# Designing a minibinder against methylated-DNA--protein-cysteine methyltransferase

A phenylalanine on a helix of the target is the landmark of this site, surrounded by loops that carry glycines, charged residues and more aromatic rings. The target is methylated-DNA--protein-cysteine methyltransferase, a DNA repair protein, and the binder is a helical miniprotein of 80 residues. All structures and binding effects described here come from computation, not measurement.

Target sequence: MSVETLVAEMAHGRVSKIFDGGKLIGISIDEGGVNHAEGLESGFDWPDLVEDIDWSMVTPFRRLVFEALLDNVPRGSLITYGELASAAGSPGSARAVGSALSSNPWPLVVPCHRVVRSNGHIGPYSAGSGIFTKRWLLISEGLEIDAEFRFDQKNLMKIAREARDATIQTKM

Starting binder: SSSKERRMERVLGLLRENKEHFKKRIKELREEGSEESKERREEIKETMEEAVDSAKENYSDILSPEQREELESMLEELDE

Predicted complex (target, then binder):
């Protein structure tokens, strides 16, 4: 049984999808030779790959965080570390959520780039070219991120409100 | 190796561009003089510090002495 790597060409370079025995064990973002303006019009949407994730690679807590992100934060939307912690069933665990996201084996597929700071700054990113890749990804999803890496906080409130509404209905 | 070196070179280029932008923005914000402008200047410096620190950590095994010194100087240049 051998590791298989599939490469997709993207506006900012190459993205490698890494499989072992048919399970997705990683995503690698390799950005060679591209300036930050080239990817503004392209988007990434790989929902079919979620079914291939090798969940045995992560702890139960990290899985809860990743699943909460997948379930609640679609393309073009943002969530804070604190709200994601609440959605994952661990309110008050924003620091632990940040740690879980920094080691995400599957960027783009598990959309950790959509997790931002509550103060309006997008925060760091550990894949590709770091915060520059994060900004580009968010812009490609239709968000406005300025040259100082800040966003309009109205995008946060929509996602958090929808999750809370669903919870309230269940309690009735 | 060669992919990591190319990625490092791209990150260094982006840092150089952002450094020049941030220097200009910090000067503009100093001229405004408000408490909001002061908070924004601190945020800009923090963003640059985090990006520089991340680059130093991620590429510690392949950065040249000259590139490492360039990264260190970027933070000092924001205050000029």
């Amino acid at each position: 049984m051998s590791v298989e790597t599939l490469v997709a060409e993207m506006a900012h370079g190459r993205v490698s999808k890494i499989f072992d025995g048919g399970k997705l064990i990683g995503i690698s973002i390799d950005e060679g030779g591209v300036n930050h303006a080239e990817g503004l019009e392209s988007g990434f949407d790989w929902p079919d790959l979620v079914e291939d994730i090798d969940w045995s690679m992560v702890t139960p807590f990290r899985r809860l965080v990743f699943e909460a992100l997948l379930d609640n934060v679609p393309r073009g939307s943002l969530i804070t570390y604190g709200e994601l912690a609440s959605a994952a069933g661990s309110p008050g665990s924003a620091r632990a959520v940040g740690s879980a996201l920094s080691s995400n084996p599957w960027p783009l597929v598990v959309p950790c780039h959509r997790v931002v700071r509550s103060n309006g700054h997008i925060g760091p990113y550990s894949a590709g070219s770091g915060i520059f890749t994060k900004r580009w990804l968010l812009i490609s999803e239709g968000l406005e991120i300025d040259a100082e890496f800040r966003f309009d906080q109205k995008n946060l409130m929509k996602i958090a409100r929808e999750a809370r509404d669903a919870t309230i209905q269940t309690k009735m | 190796s060669s992919s990591k070196e190319r990625r490092m070179e791209r990150v260094l280029g982006l840092l150089r561009e952002n450094k020049e932008h941030f220097k200009k923005r910090i000067k503009e914000l100093r001229e405004e003089g408000s408490e909001e402008s002061k908070e924004r200047r601190e945020e800009i410096k923090e963003t640059m510090e985090e990006a520089v620190d991340s680059a130093k950590e991620n590429y510690s095994d392949i950065l040249s002495p000259e590139q490492r010194e360039e990264l260190e100087s970027m933070l000092e240049e924001l205050d000029e």

Each design mutates the running best, initially the starting binder, and is compared with it.

## F22->Y

What happens when F22, on the binder's first helix, becomes tyrosine?

Predicted binding is far weaker. F22 rests against the target's E148 and F149, whereas the mutant cannot be placed with confidence. Tyrosine adds only a hydroxyl, so this spot may lack room or a partner for that polar group.

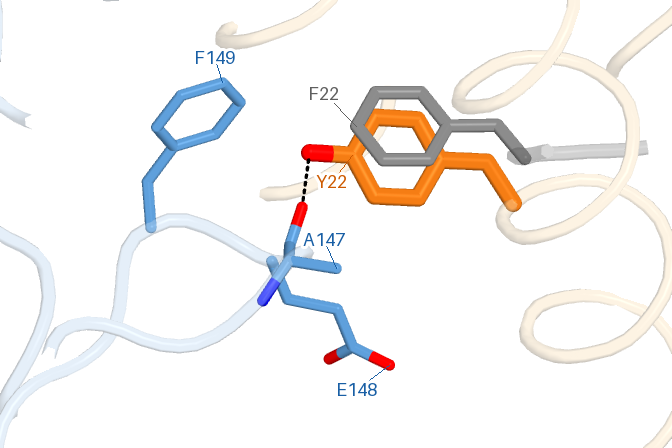
F22->Y beside the target's A147, E148 and F149, with the old side chain gray, the new one orange and target residues blue. Throughout, dashed lines are the polar contacts of just the one model drawn; the description keeps to bonds found in a majority of the models.

## E17->H and N18->I

How does the binder fare with both mutations in its first helix?

It underperforms by a wide margin in silico. Before the change, E17 has no lasting contact and N18 lies against the target's F132 and F149; afterwards, no reliable binding arrangement emerges. Branched, nonpolar isoleucine may fit poorly, but its effect cannot be separated from the histidine's.

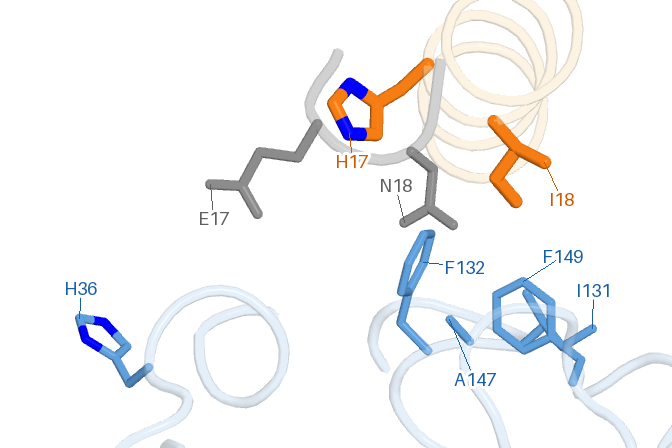
E17->H and N18->I with the target's H36, I131, F132, A147 and F149.

## L14->A

What follows from shortening the binder's L14 to alanine?

The design is far inferior by the score. This first-helix leucine leans on the target's F132, and without it the modelled placement becomes uncertain. A lone methyl group probably leaves too much of the aromatic ring uncovered.

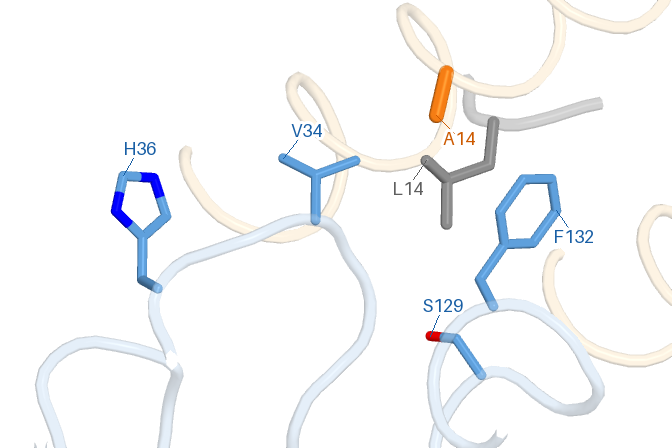
L14->A with the target's V34, H36, S129 and F132.

## S54->Q and N58->K

What do these longer side chains do on the binder's second helix?

The pair greatly outperforms the start in silico and becomes the running best. Neither original residue touches the target consistently. Now Q54 hydrogen-bonds to the backbone of the target's Y125, and K58 to that of G128. Extra length plausibly brings their donor groups within reach of this loop, though neither mutation can be credited alone.

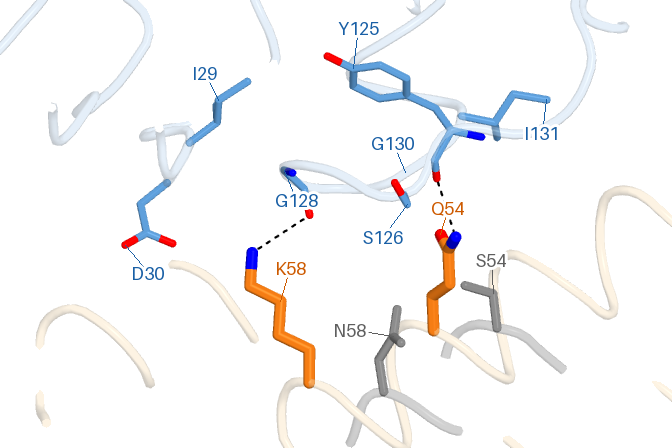
S54->Q and N58->K with the target's I29, D30, Y125, S126, G128, G130 and I131.

## E43->R

What is the effect of reversing the charge at position 43, on the binder's second helix?

Predicted binding becomes much weaker. E43 hydrogen-bonds to the target's N119, sits against H121 and forms a salt bridge with R150. The arginine variant has no trustworthy docked position, perhaps because it brings a positive charge up to R150.

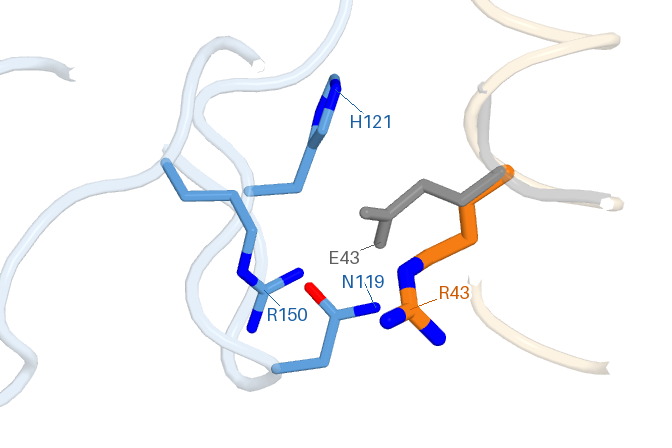
E43->R laid onto the earlier design's pose, with the target's N119, H121 and R150.

## E57->R

How does the same substitution fare at position 57, further along that helix?

This design is superior by the score, and R57 joins Q54 and K58 in the running best. Neither glutamate nor arginine holds a steady contact with the target here, so the contacts do not explain the gain.

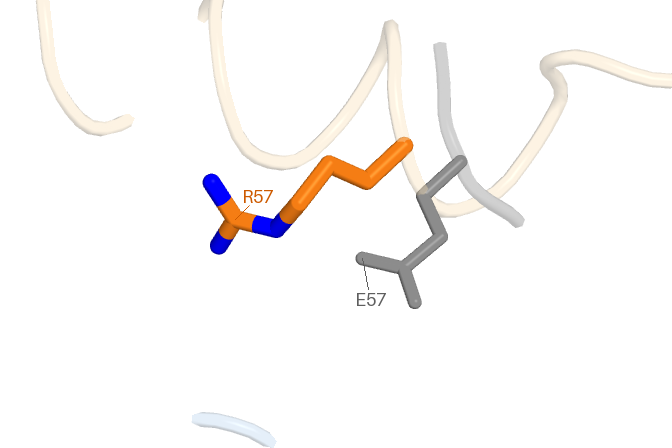
E57->R, with no target residue close enough to be drawn.

## E43->Q

What if the binder's E43 becomes a neutral amide of similar size?

It underperforms in silico. Q43 still lies against the target's H121, but the hydrogen bond to N119 disappears and the salt bridge with R150 becomes a hydrogen bond. The negative charge appears to contribute something that shape alone cannot.

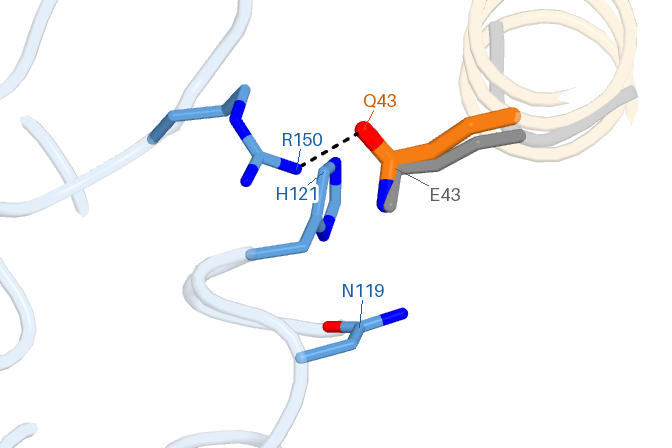
E43->Q with the target's N119, H121 and R150.

## E43->D

And what if position 43 stays acidic but is shortened?

Predicted binding is far weaker. D43 keeps the salt bridge with the target's R150 but loses N119 and H121. A new salt bridge between the binder's E46 and the target's R117 does not make up the difference. Taken together, the variants suggest that glutamate's length and charge both matter.

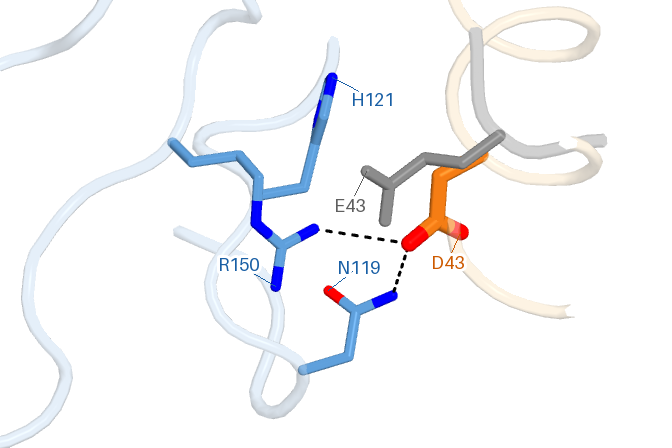
E43->D with the target's N119, H121 and R150.

## L15->R

How does arginine do in place of L15, on the binder's first helix?

By the score, it is greatly inferior. L15 nestles against the target's F132, while the mutant yields no dependable model of the complex. Arginine can stack on aromatic rings, but burying its charge in this hydrophobic patch is probably costly.

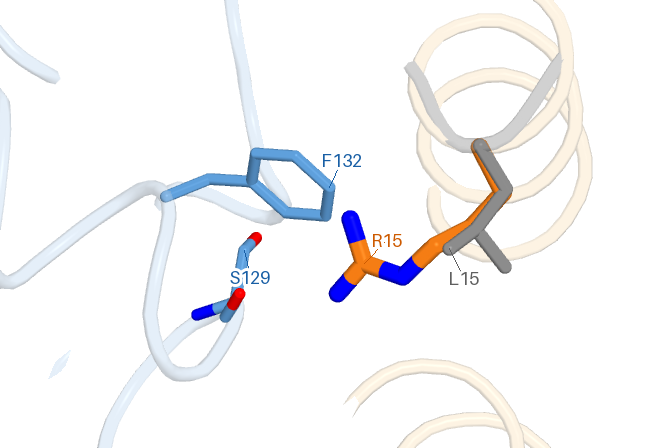
L15->R laid onto the earlier design's pose, with the target's S129 and F132.

## L14->A and N18->F

What comes of shrinking one first-helix residue while enlarging another a turn away?

The combination underperforms badly in silico. A14 loses leucine's contact with the target's F132. F18 touches the target's F132, A147 and F149, where N18 meets only F132 in the running best, and the binder's A51 also reaches F132. These additions do not rescue the design. L14->A was already harmful alone on the starting binder, so phenylalanine's own effect remains unclear.

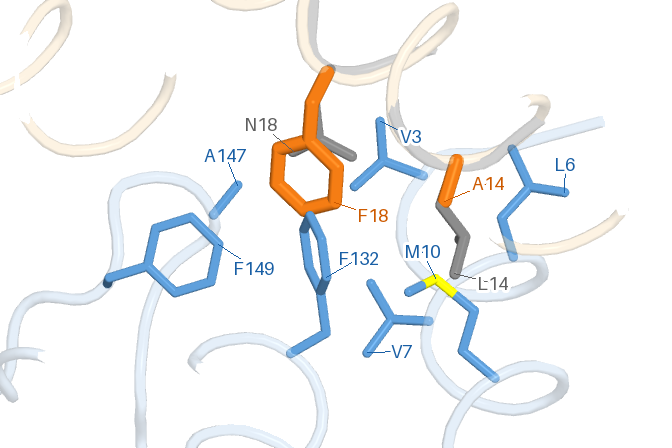
L14->A and N18->F, with the old binder laid onto the new pose and the target's V3, L6, V7, M10, F132, A147 and F149 drawn.

## R10->Y

What does tyrosine do at position 10, early in the binder's first helix?

Predicted binding is weaker. R10 only grazes the target's G32, whereas Y10 settles against E31. Elsewhere, the binder's T47 stops packing against the target's H121. The rigid ring may shift the binder, trading one contact for a more useful one.

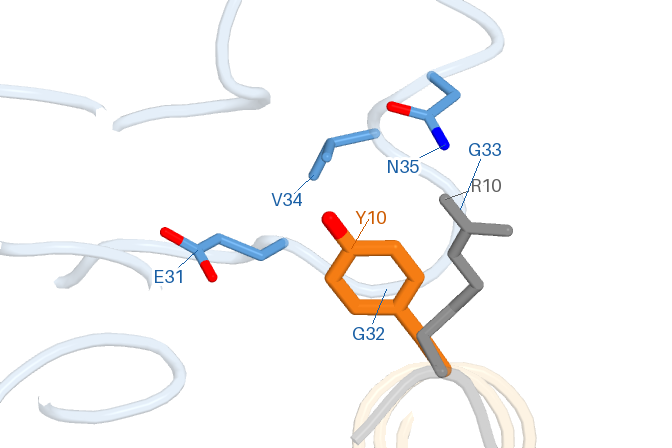
R10->Y with the target's E31, G32, G33, V34 and N35.

## N18->Q

What happens when the binder's N18 is lengthened by one methylene?

The design outperforms the running best in silico and replaces it. N18 touches only the target's F132; Q18 keeps that contact, adds F149 and hydrogen-bonds to the backbone of A147. The longer chain seems to let it lie along the rings while its amide finds a polar partner.

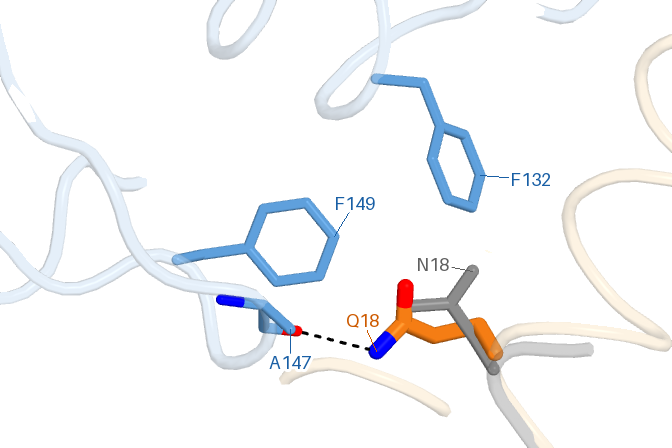
N18->Q with the target's F132, A147 and F149.

## H21->I

How does isoleucine compare with H21, on the binder's first helix?

Predicted binding is about the same, and histidine stays. H21 rests on the target's A147, which I21 merely brushes. That contact probably contributes little.

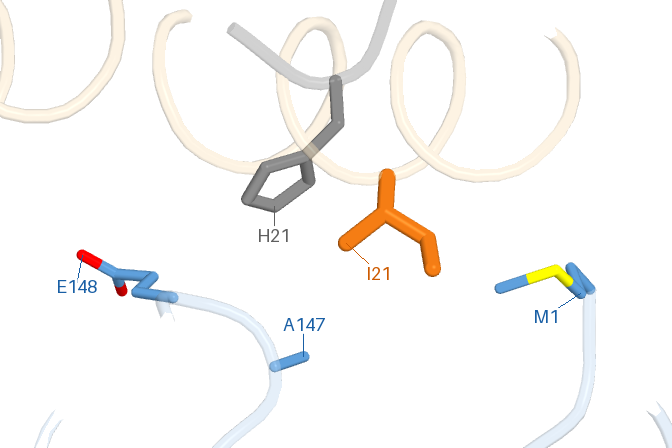
H21->I with the target's M1, A147 and E148.

## E43->D with Q18 present

How does aspartate at position 43 fare now that the binder carries Q18?

It is inferior by the score, though less severely than before. In this running best, E43 contacts the target's H121 and forms a salt bridge with R150; D43 retains only the salt bridge. Again, the shorter acid seems unable to serve both partners.

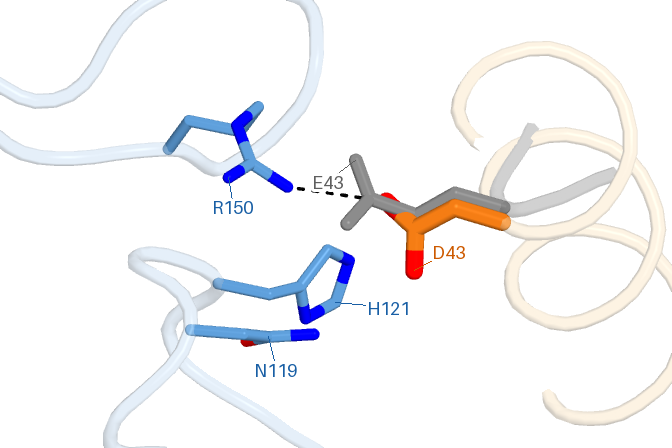
E43->D with the target's N119, H121 and R150.

## F22->Y with Q18, Q54, R57 and K58 present

What does tyrosine at position 22 do in this version of the binder?

It underperforms in silico, by a smaller margin than on the starting binder. Y22 keeps phenylalanine's contact with the target's E148 but loses F149. The hydroxyl may push the ring away from its aromatic partner, which would fit both results at this position.

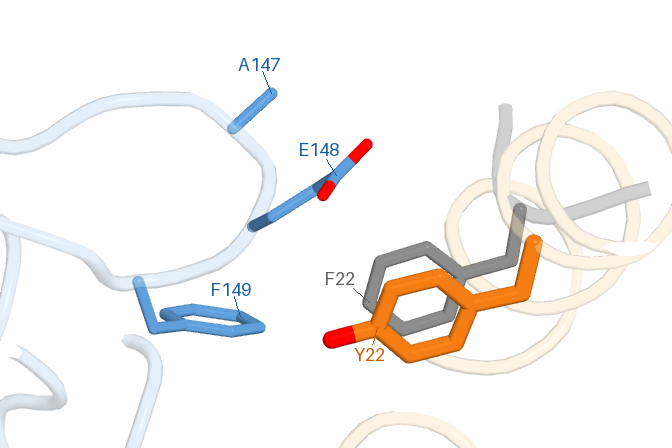
F22->Y with the target's A147, E148 and F149.

## The overall best

The best design carries N18->Q, S54->Q, E57->R and N58->K. Its predicted binding is far stronger than the start's, and its interface is modelled with confidence.

Final binder: SSSKERRMERVLGLLREQKEHFKKRIKELREEGSEESKERREEIKETMEEAVDQAKRKYSDILSPEQREELESMLEELDE

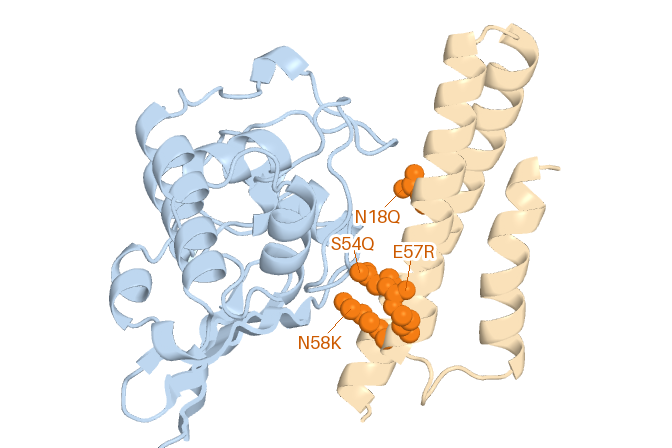
The whole final complex, with the target pale blue, the binder pale orange and side chains that differ from the start as orange spheres.

## What this target wants from a binder

On the binder's first helix, the predictions favor leucines at 14 and 15 against the target's F132, and phenylalanine at 22 against E148 and F149. Glutamine at 18 suits the target's F132 and F149 rings and the A147 backbone. Position 21 tolerates histidine or isoleucine.

On the second helix, they favor glutamate at 43, with the charge for the target's R150 and the reach for H121. Long hydrogen-bond donors at 54 and 58, tested only together, engage the target's backbone at Y125, S126 and G128. Arginine is preferred to glutamate at 57, for reasons unknown. The final model also has salt bridges from the binder's R7 to the target's D30, R25 and R40 to E148, and E50 to R117, though no mutation tests them.

The predictions argue against alanine at binder position 14, arginine at 15, tyrosine at 10 or 22, and shortening, neutralizing or reversing the charge of E43.